The starting design is a nanobody against the rRNA methyltransferase Spb1 of Giardia intestinalis. Its three CDR loops and part of its framework rest on a largely helical face of the target.

Target: MDFEARNKMSLSAVEKHNATLSTIQERLKNVFPDAKLIKVIDNTPPQSIGKGAHVTLQINCSDFKGLTLIRRHRLVSAVVDDLVESNRIHAISYLLSDK

Starting binder: QVQLVESGGGLVQAGGSLRLSCAASGSVSTFIAVGWYRQAPGKERELVAAIYERIGKMYYADSVKGRFTISRDNAKNTVYLQMNSLKPEDTAVYYCAAKDLLFPKTYWGQGTQVTVSS

Predicted complex (target, then binder):
Amino acid sequence: MDFEARNKMSLSAVEKHNATLSTIQERLKNVFPDAKLIKVIDNTPPQSIGKGAHVTLQINCSDFKGLTLIRRHRLVSAVVDDLVESNRIHAISYLLSDK
Amino acid sequence: QVQLVESGGGLVQAGGSLRLSCAASGSVSTFIAVGWYRQAPGKERELVAAIYERIGKMYYADSVKGRFTISRDNAKNTVYLQMNSLKPEDTAVYYCAAKDLLFPKTYWGQGTQVTVSS
């Protein structure tokens, strides 16, 4: 692999990481338009950039009323788990409230 | 075991319409989400539209809002994607996907080709 190809792949990894965070934010805002808070917290260690994002998804939304904690987690994960399957997300933590 | 079978793809001129169908065998009522992805040559697979069953919310990618409509017929265990005002950039293999209610498991169809000529 030549030097330019290697550099292009490294830059692409950072761009793909930032695009992943933006994609998560965009999707969550579209699915939960009435949420009072949507925050995608990037917990990715610097040395892990390119190996899948580590995120905390913080959502305060009345759509969670009447759902158990397990169901809230599954509902939110279903919005983004294709990104887990494609190795764009490595780890997800949840802070979910029905307020 | 769940199996998903897509149909309705084909060749259509720009400005035309197609309706994709995704028939599910097995227990469809256990899904948290059902939807459509597409993948053009050399591009990553992208989410096009989805129904999130528990909250009755839908997702549409910005590139298809106002032109595509996702819908479901529970009696037939079938999900539809109505695609209107098609553009050459909509050309892709379209995949149906269904997400398990409890576990992080996605069922995928084999895909159906949509080609939009100018």

Numbering runs sequentially along each chain, without an antibody scheme. The binder's CDR2 covers the target's hydrophobic Val31, Phe32, Leu75 and Val79, while CDR3 runs from its basic Arg71 and Arg74 to its acidic Asp81 and Glu85. All structures and binding effects here are computed, not measured.

## Mutant 1

Suppose someone swaps in Y52S+R54P+L101I+T106P. Binder Tyr52 rests on target Val31, Ala78 and Val79, binder Arg54 and Leu101 lie by target Arg71, and binder Thr106 hydrogen-bonds to target Glu85. Is that an upgrade?

No, it is a large predicted downgrade, with no reliable placement on the target. Losing the aromatic ring or kinking the loops with proline could be responsible.

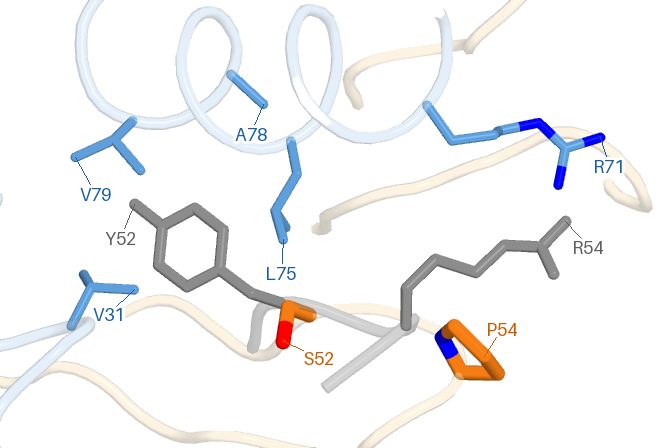
Y52S+R54P overlaid on the earlier pose, with old side chains gray, new ones orange, and target residues, including Val31, Arg71 and Ala78, blue. Throughout, dashed lines are the polar contacts of just the one model drawn; only those that persist from model to model count as bonds in the text.

## Mutant 2

Would you expect A33V+K57L+M58I+D100A to help engagement? Binder Ala33, Lys57 and Met58 only graze the target, while binder Asp100 makes a backbone hydrogen bond with target Arg74.

No, it should hinder engagement greatly. No dependable complex emerges, so contacts cannot tell us which change is at fault.

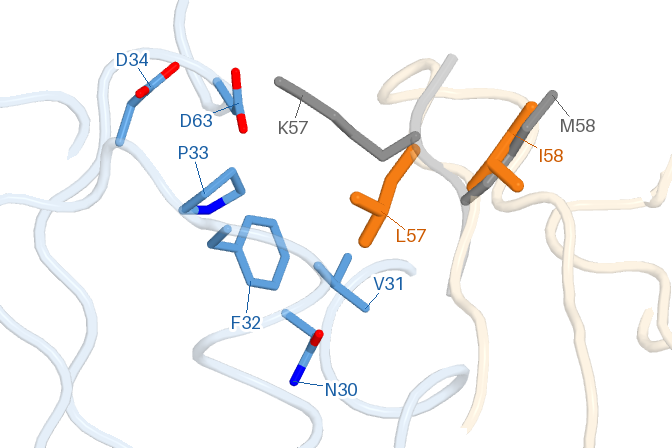
K57L+M58I overlaid on the earlier pose, near target Asn30, Val31, Asp34 and Asp63.

## Mutant 3

Does Y59H+K99Y+D100N+F103Y improve complementarity? Binder Tyr59 hydrogen-bonds to target Glu26, binder Lys99 pairs with target Asp81, and binder Asp100 and Phe103 make backbone hydrogen bonds with target Arg74.

No, predicted binding worsens sharply and the pose is uncertain, perhaps because several polar contacts are disturbed together.

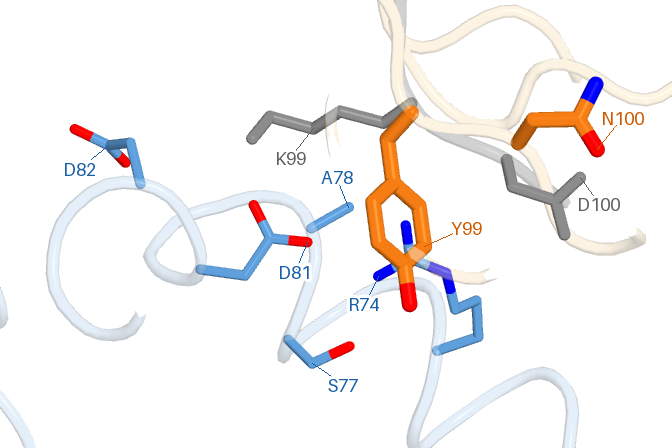
K99Y+D100N overlaid on the earlier pose, near target Arg74, Ala78 and Asp81.

## Mutant 4

What does K57R do to affinity? Binder Lys57 only brushes target Val31, Pro33, Asp34 and Asp63.

It raises predicted affinity greatly, making this the best design so far. Binder Arg57 lies against target Val31 and Pro33 and forms salt bridges with both aspartates. Its broad, flat guanidinium group probably spans this acidic site better than lysine's amine.

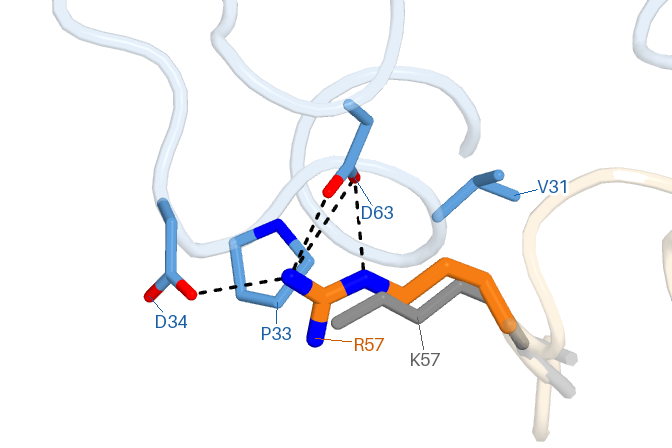
K57R with target Val31, Pro33, Asp34 and Asp63.

## Mutant 5

Does K99M sacrifice binding strength? Binder Lys99 leans on target Ala78 and forms a salt bridge with target Asp81.

No, predicted strength is roughly preserved, though the change is not kept. Methionine only skims target Arg74, Ala78 and Asp81, suggesting that the salt bridge brings little net benefit.

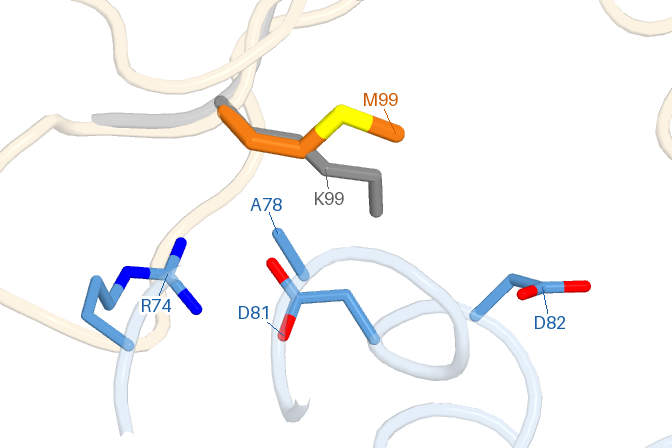
K99M with target Arg74, Ala78 and Asp81.

## Mutant 6

Would D100T be an upgrade? Binder Asp100 has a backbone hydrogen bond with target Arg74.

No, it is a steep computed downgrade. Threonine keeps that bond, while binder Ile32 loses target Leu75 and binder Lys99 gains a hydrogen bond to target Ala78's backbone. These small shifts do not explain so large a drop.

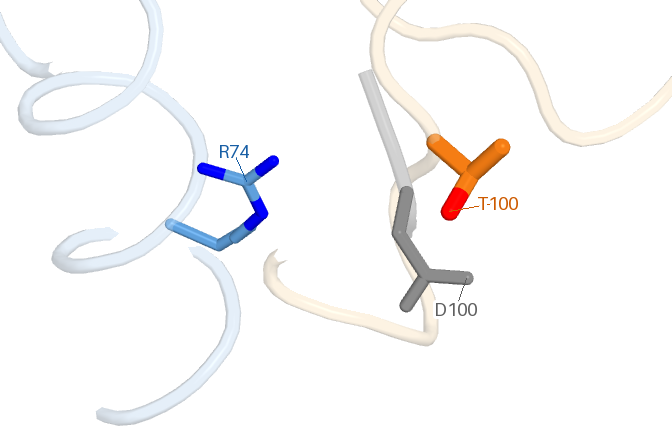
D100T beside target Arg74.

## Mutant 7

Should I32G+Y52F+R57K+F103W help engagement? Binder Ile32 and Tyr52 flank target Leu75, binder Arg57 bridges target Asp34 and Asp63, and binder Phe103 has a backbone hydrogen bond with target Arg74.

No, it is expected to hinder engagement severely. In the binder, Gly32 makes no lasting contact, Lys57 retains only the bridge to target Asp63, Trp103 grazes target Arg74, and Phe52 preserves tyrosine's packing. Undoing the helpful arginine probably contributes to the loss.

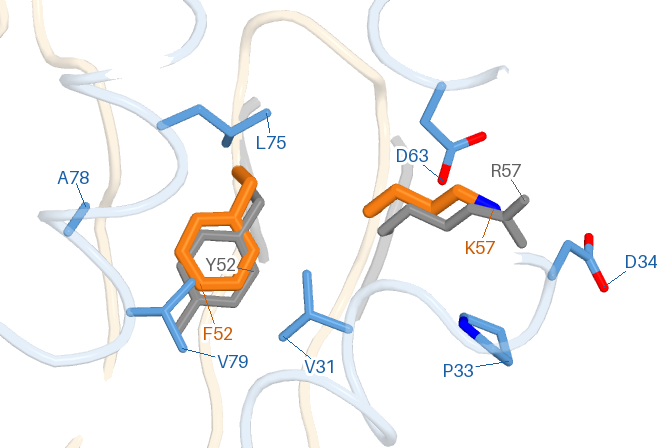
Y52F+R57K with target Val31, Asp34, Asp63 and Leu75.

## Mutant 8

Does I32F+L102F improve the fit? Binder Ile32 sits against target Arg74 and Leu75, and binder Leu102 lightly touches target Arg71 and Arg74.

No, modelled binding becomes much worse, with no trustworthy pose. One or both rings may be too bulky here.

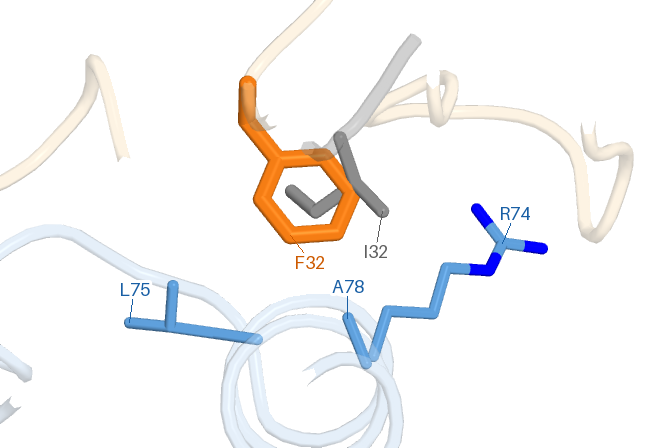
I32F with target Arg74, Leu75 and Ala78.

## Mutant 9

What does K99L do to affinity, given that binder Lys99 contacts target Ala78 and Asp81?

It reduces predicted affinity greatly and leaves the placement unresolved. Since methionine is tolerated, lost charge alone is an unlikely cause. Leucine's branching may fit poorly where a slender, flexible chain can pass.

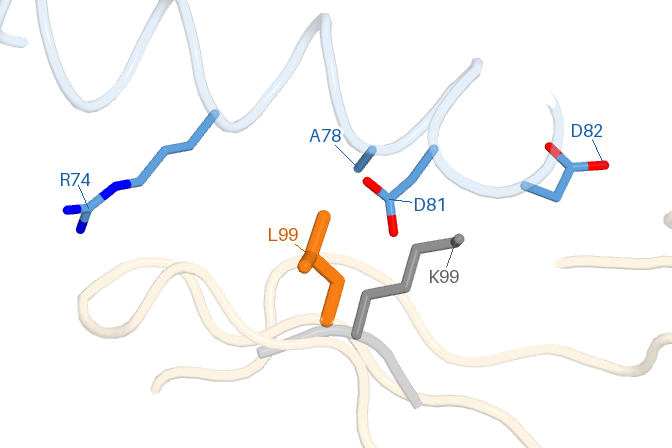
K99L with target Ala78, Asp81 and Asp82.

## Mutant 10

Does I55T+Y59V+L102F+F103L sacrifice strength? Binder Ile55 contacts target Phe32, Asp63 and Leu75, and binder Tyr59 lies along target Glu26, Arg27, Asn30 and Val31. Binder Leu102 and Phe103 adjoin target Arg74.

Yes, much predicted strength is lost, and no convincing pose remains. Smaller CDR2 side chains may leave gaps, although the CDR3 changes could also matter.

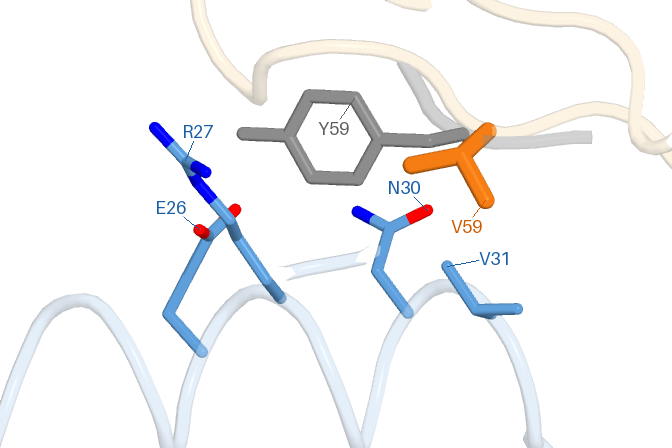
Y59V overlaid on the earlier pose, near target Glu26, Arg27, Asn30 and Val31.

## Mutant 11

Suppose Y52F+T106L goes in. Binder Tyr52 covers target Val31, Leu75, Ala78 and Val79, and binder Thr106 hydrogen-bonds to target Glu85. Is that an upgrade?

Yes, it is a predicted upgrade, and both changes carry forward. Binder Phe52 covers the same patch, while binder Leu106 meets target Asp81 and Asp82 and makes a backbone hydrogen bond with target Glu85. Backbone bonding to target Arg74 shifts from binder Asp100 and Phe103 to Leu101. Shedding a hydroxyl at a nonpolar patch may help, as may leucine's added packing.

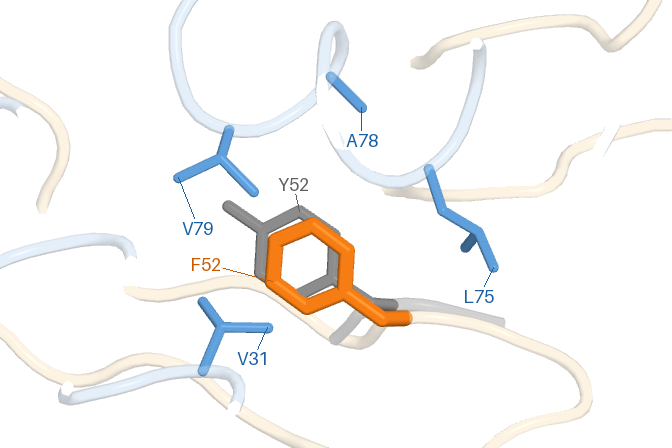
Y52F with target Val31, Leu75, Ala78 and Val79.

## Mutant 12

Would you expect R54A+L102D to help? Binder Arg54 presses against the like-charged target Arg71, and binder Leu102 grazes target Arg74.

No, predicted engagement seems unaffected, and the mutant is set aside. Binder Ala54 removes the repulsion and Asp102 pairs with target Arg71. Losses elsewhere, including binder Arg57's bridge to target Asp34, may cancel these gains.

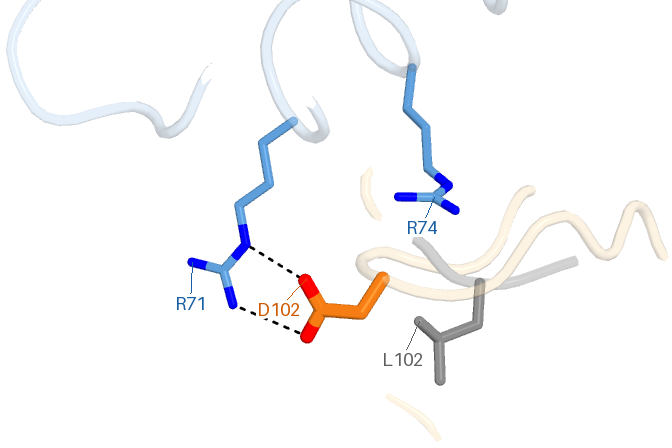
L102D with target Arg71 and Arg74.

## Mutant 13

Does F31I+L101D improve complementarity? Binder Phe31 has no persistent target contact, while binder Leu101 rests on target Arg71 and Arg74.

No, computed binding worsens greatly. Binder Asp101 forms salt bridges with both arginines, but binder Ile32 and Phe52 lose target Leu75. Binder Ile31 stays off the target yet might reshape CDR1, so neither change can be singled out.

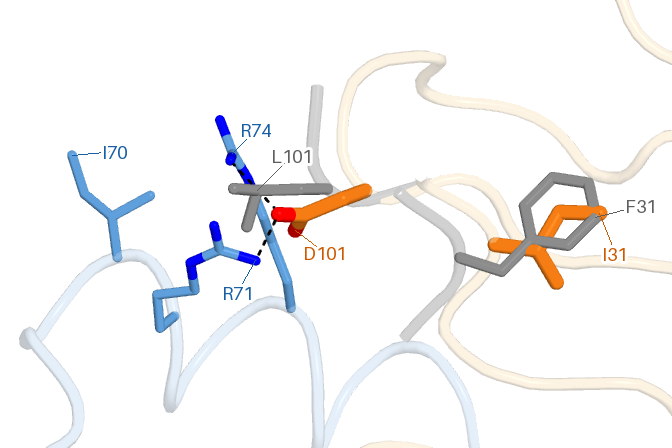
F31I+L101D with target Ile70, Arg71 and Arg74.

## Mutant 14

What does R54A+D100T+L101D+K105P do to affinity? Binder Arg54 and Leu101 contact target Arg71, while binder Asp100 and Lys105 brush target Arg74 and Glu85, respectively.

It raises predicted affinity, and all four changes join the best design so far. Binder Asp101 pairs with target Arg71, which binder Ala54 scarcely reaches. Binder Thr100 and Asp101 make backbone hydrogen bonds with target Arg74, and binder Pro105 nestles against it. Better charge matching and a stiffer loop are plausible reasons. D100T and L101D both appear in earlier losses, so their value seems to depend on the accompanying changes.

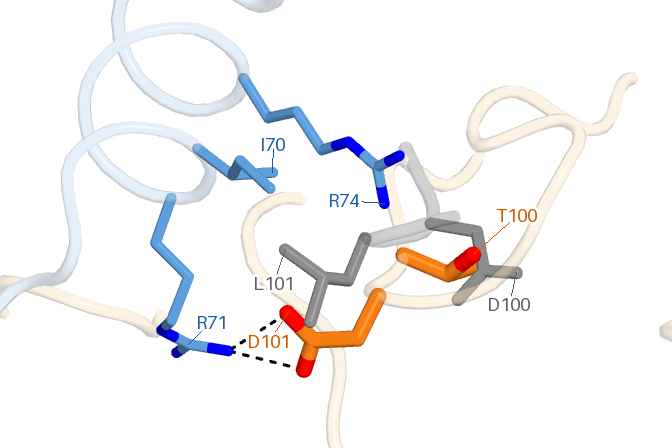
D100T+L101D with target Ile70, Arg71 and Arg74.

## Mutant 15

Does I32Y sacrifice strength? Binder Ile32 now touches target Arg71, Arg74 and Leu75.

Yes, predicted strength falls. Tyrosine keeps both arginine contacts but misses the leucine, and binder Asp101 loses its bridge to target Arg71. The ring probably crowds this site.

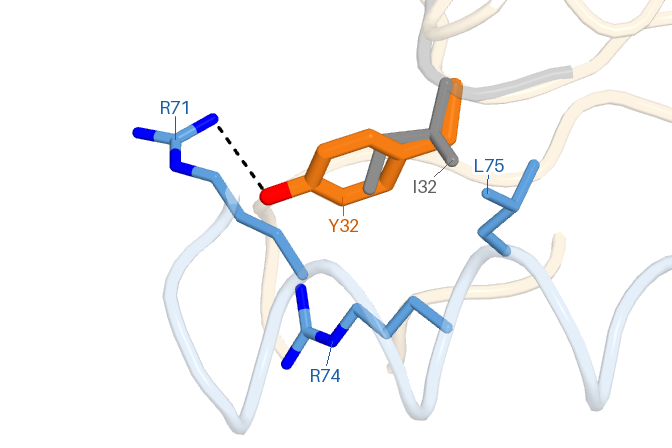
I32Y with target Arg71, Arg74 and Leu75.

## Mutant 16

Would I55V+Y59K+L102K+L106I be an upgrade? Binder Ile55, Tyr59, Leu102 and Leu106 have contacts that include target Phe32, Arg27, Arg74 and Asp81, respectively.

No, it is a major predicted downgrade. The binder adopts a different pose, with its Lys59 bridging target Asp34 and Asp63. Added positive charge near the target's arginines may disfavor the original arrangement.

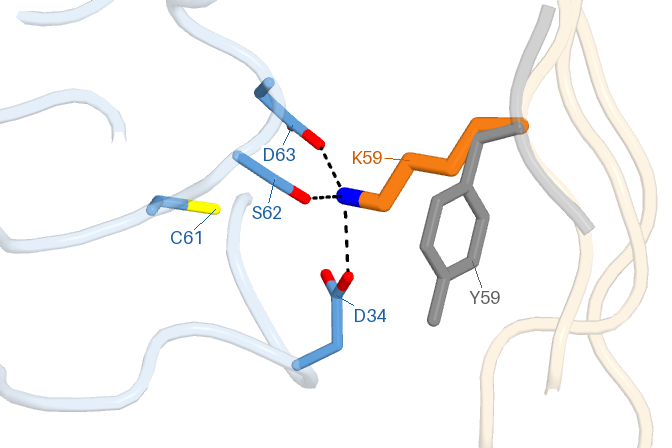
Y59K near target Asp34, Ser62 and Asp63, with the old binder overlaid on the new pose.

## Mutant 17

Should I55R+Y59W+K99F+P105Q help engagement? Binder Ile55 and Tyr59 pack around target Phe32 and Val31, binder Lys99 pairs with target Asp81, and binder Pro105 meets target Arg74.

No, it should hinder engagement badly, and no credible complex is predicted. Every replacement is larger, so crowding is a possible cause.

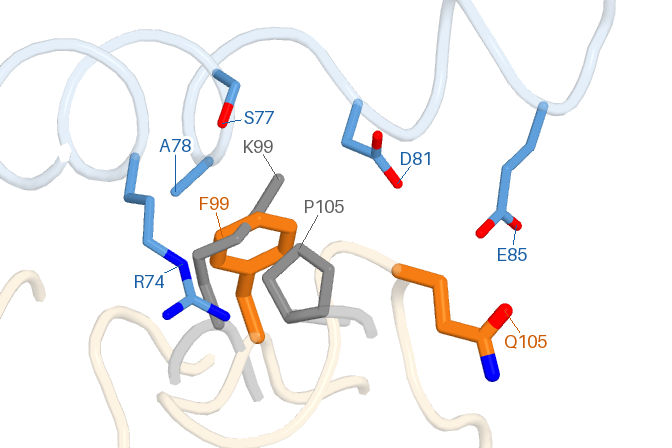
K99F+P105Q with target Arg74, Ser77, Ala78 and Asp81.

## What the predictions favor

The best design overall is mutant 14, predicted to bind far better than the start. It carries Y52F+R54A+K57R+D100T+L101D+K105P+T106L.

Final binder: QVQLVESGGGLVQAGGSLRLSCAASGSVSTFIAVGWYRQAPGKERELVAAIFEAIGRMYYADSVKGRFTISRDNAKNTVYLQMNSLKPEDTAVYYCAAKTDLFPPLYWGQGTQVTVSS

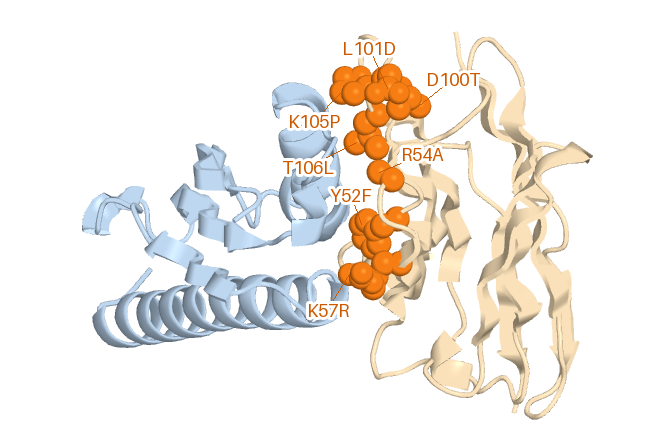
The final complex, with the target pale blue, the binder pale orange and side chains that differ from the start as orange spheres.

The predictions favor hydrophobic cover around target Leu75, supplied by binder Ile32, Phe52 and Ile55, with binder Tyr59 along the neighboring helix. The clearest single gain is arginine at binder position 57, which finally engages target Val31, Pro33 and Asp63. In the unchanged framework, binder Glu44 pairs with target Lys16 and Arg88, and binder Tyr37 and Leu47 meet target Asp82.

Around target Arg71 and Arg74, the favored binder combines a small neutral Ala54, an acidic Asp101, a rigid Pro105 and backbone hydrogen bonds from Thr100 through Leu102. These are supported as a set. Near target Asp81, binder position 99 seems to need a flexible, unbranched chain, while binder Leu106 is favored alongside Phe52.

The predictions argue against aromatic bulk at binder position 32, leucine at 99, and new salt bridges that come at the expense of packing on target Leu75.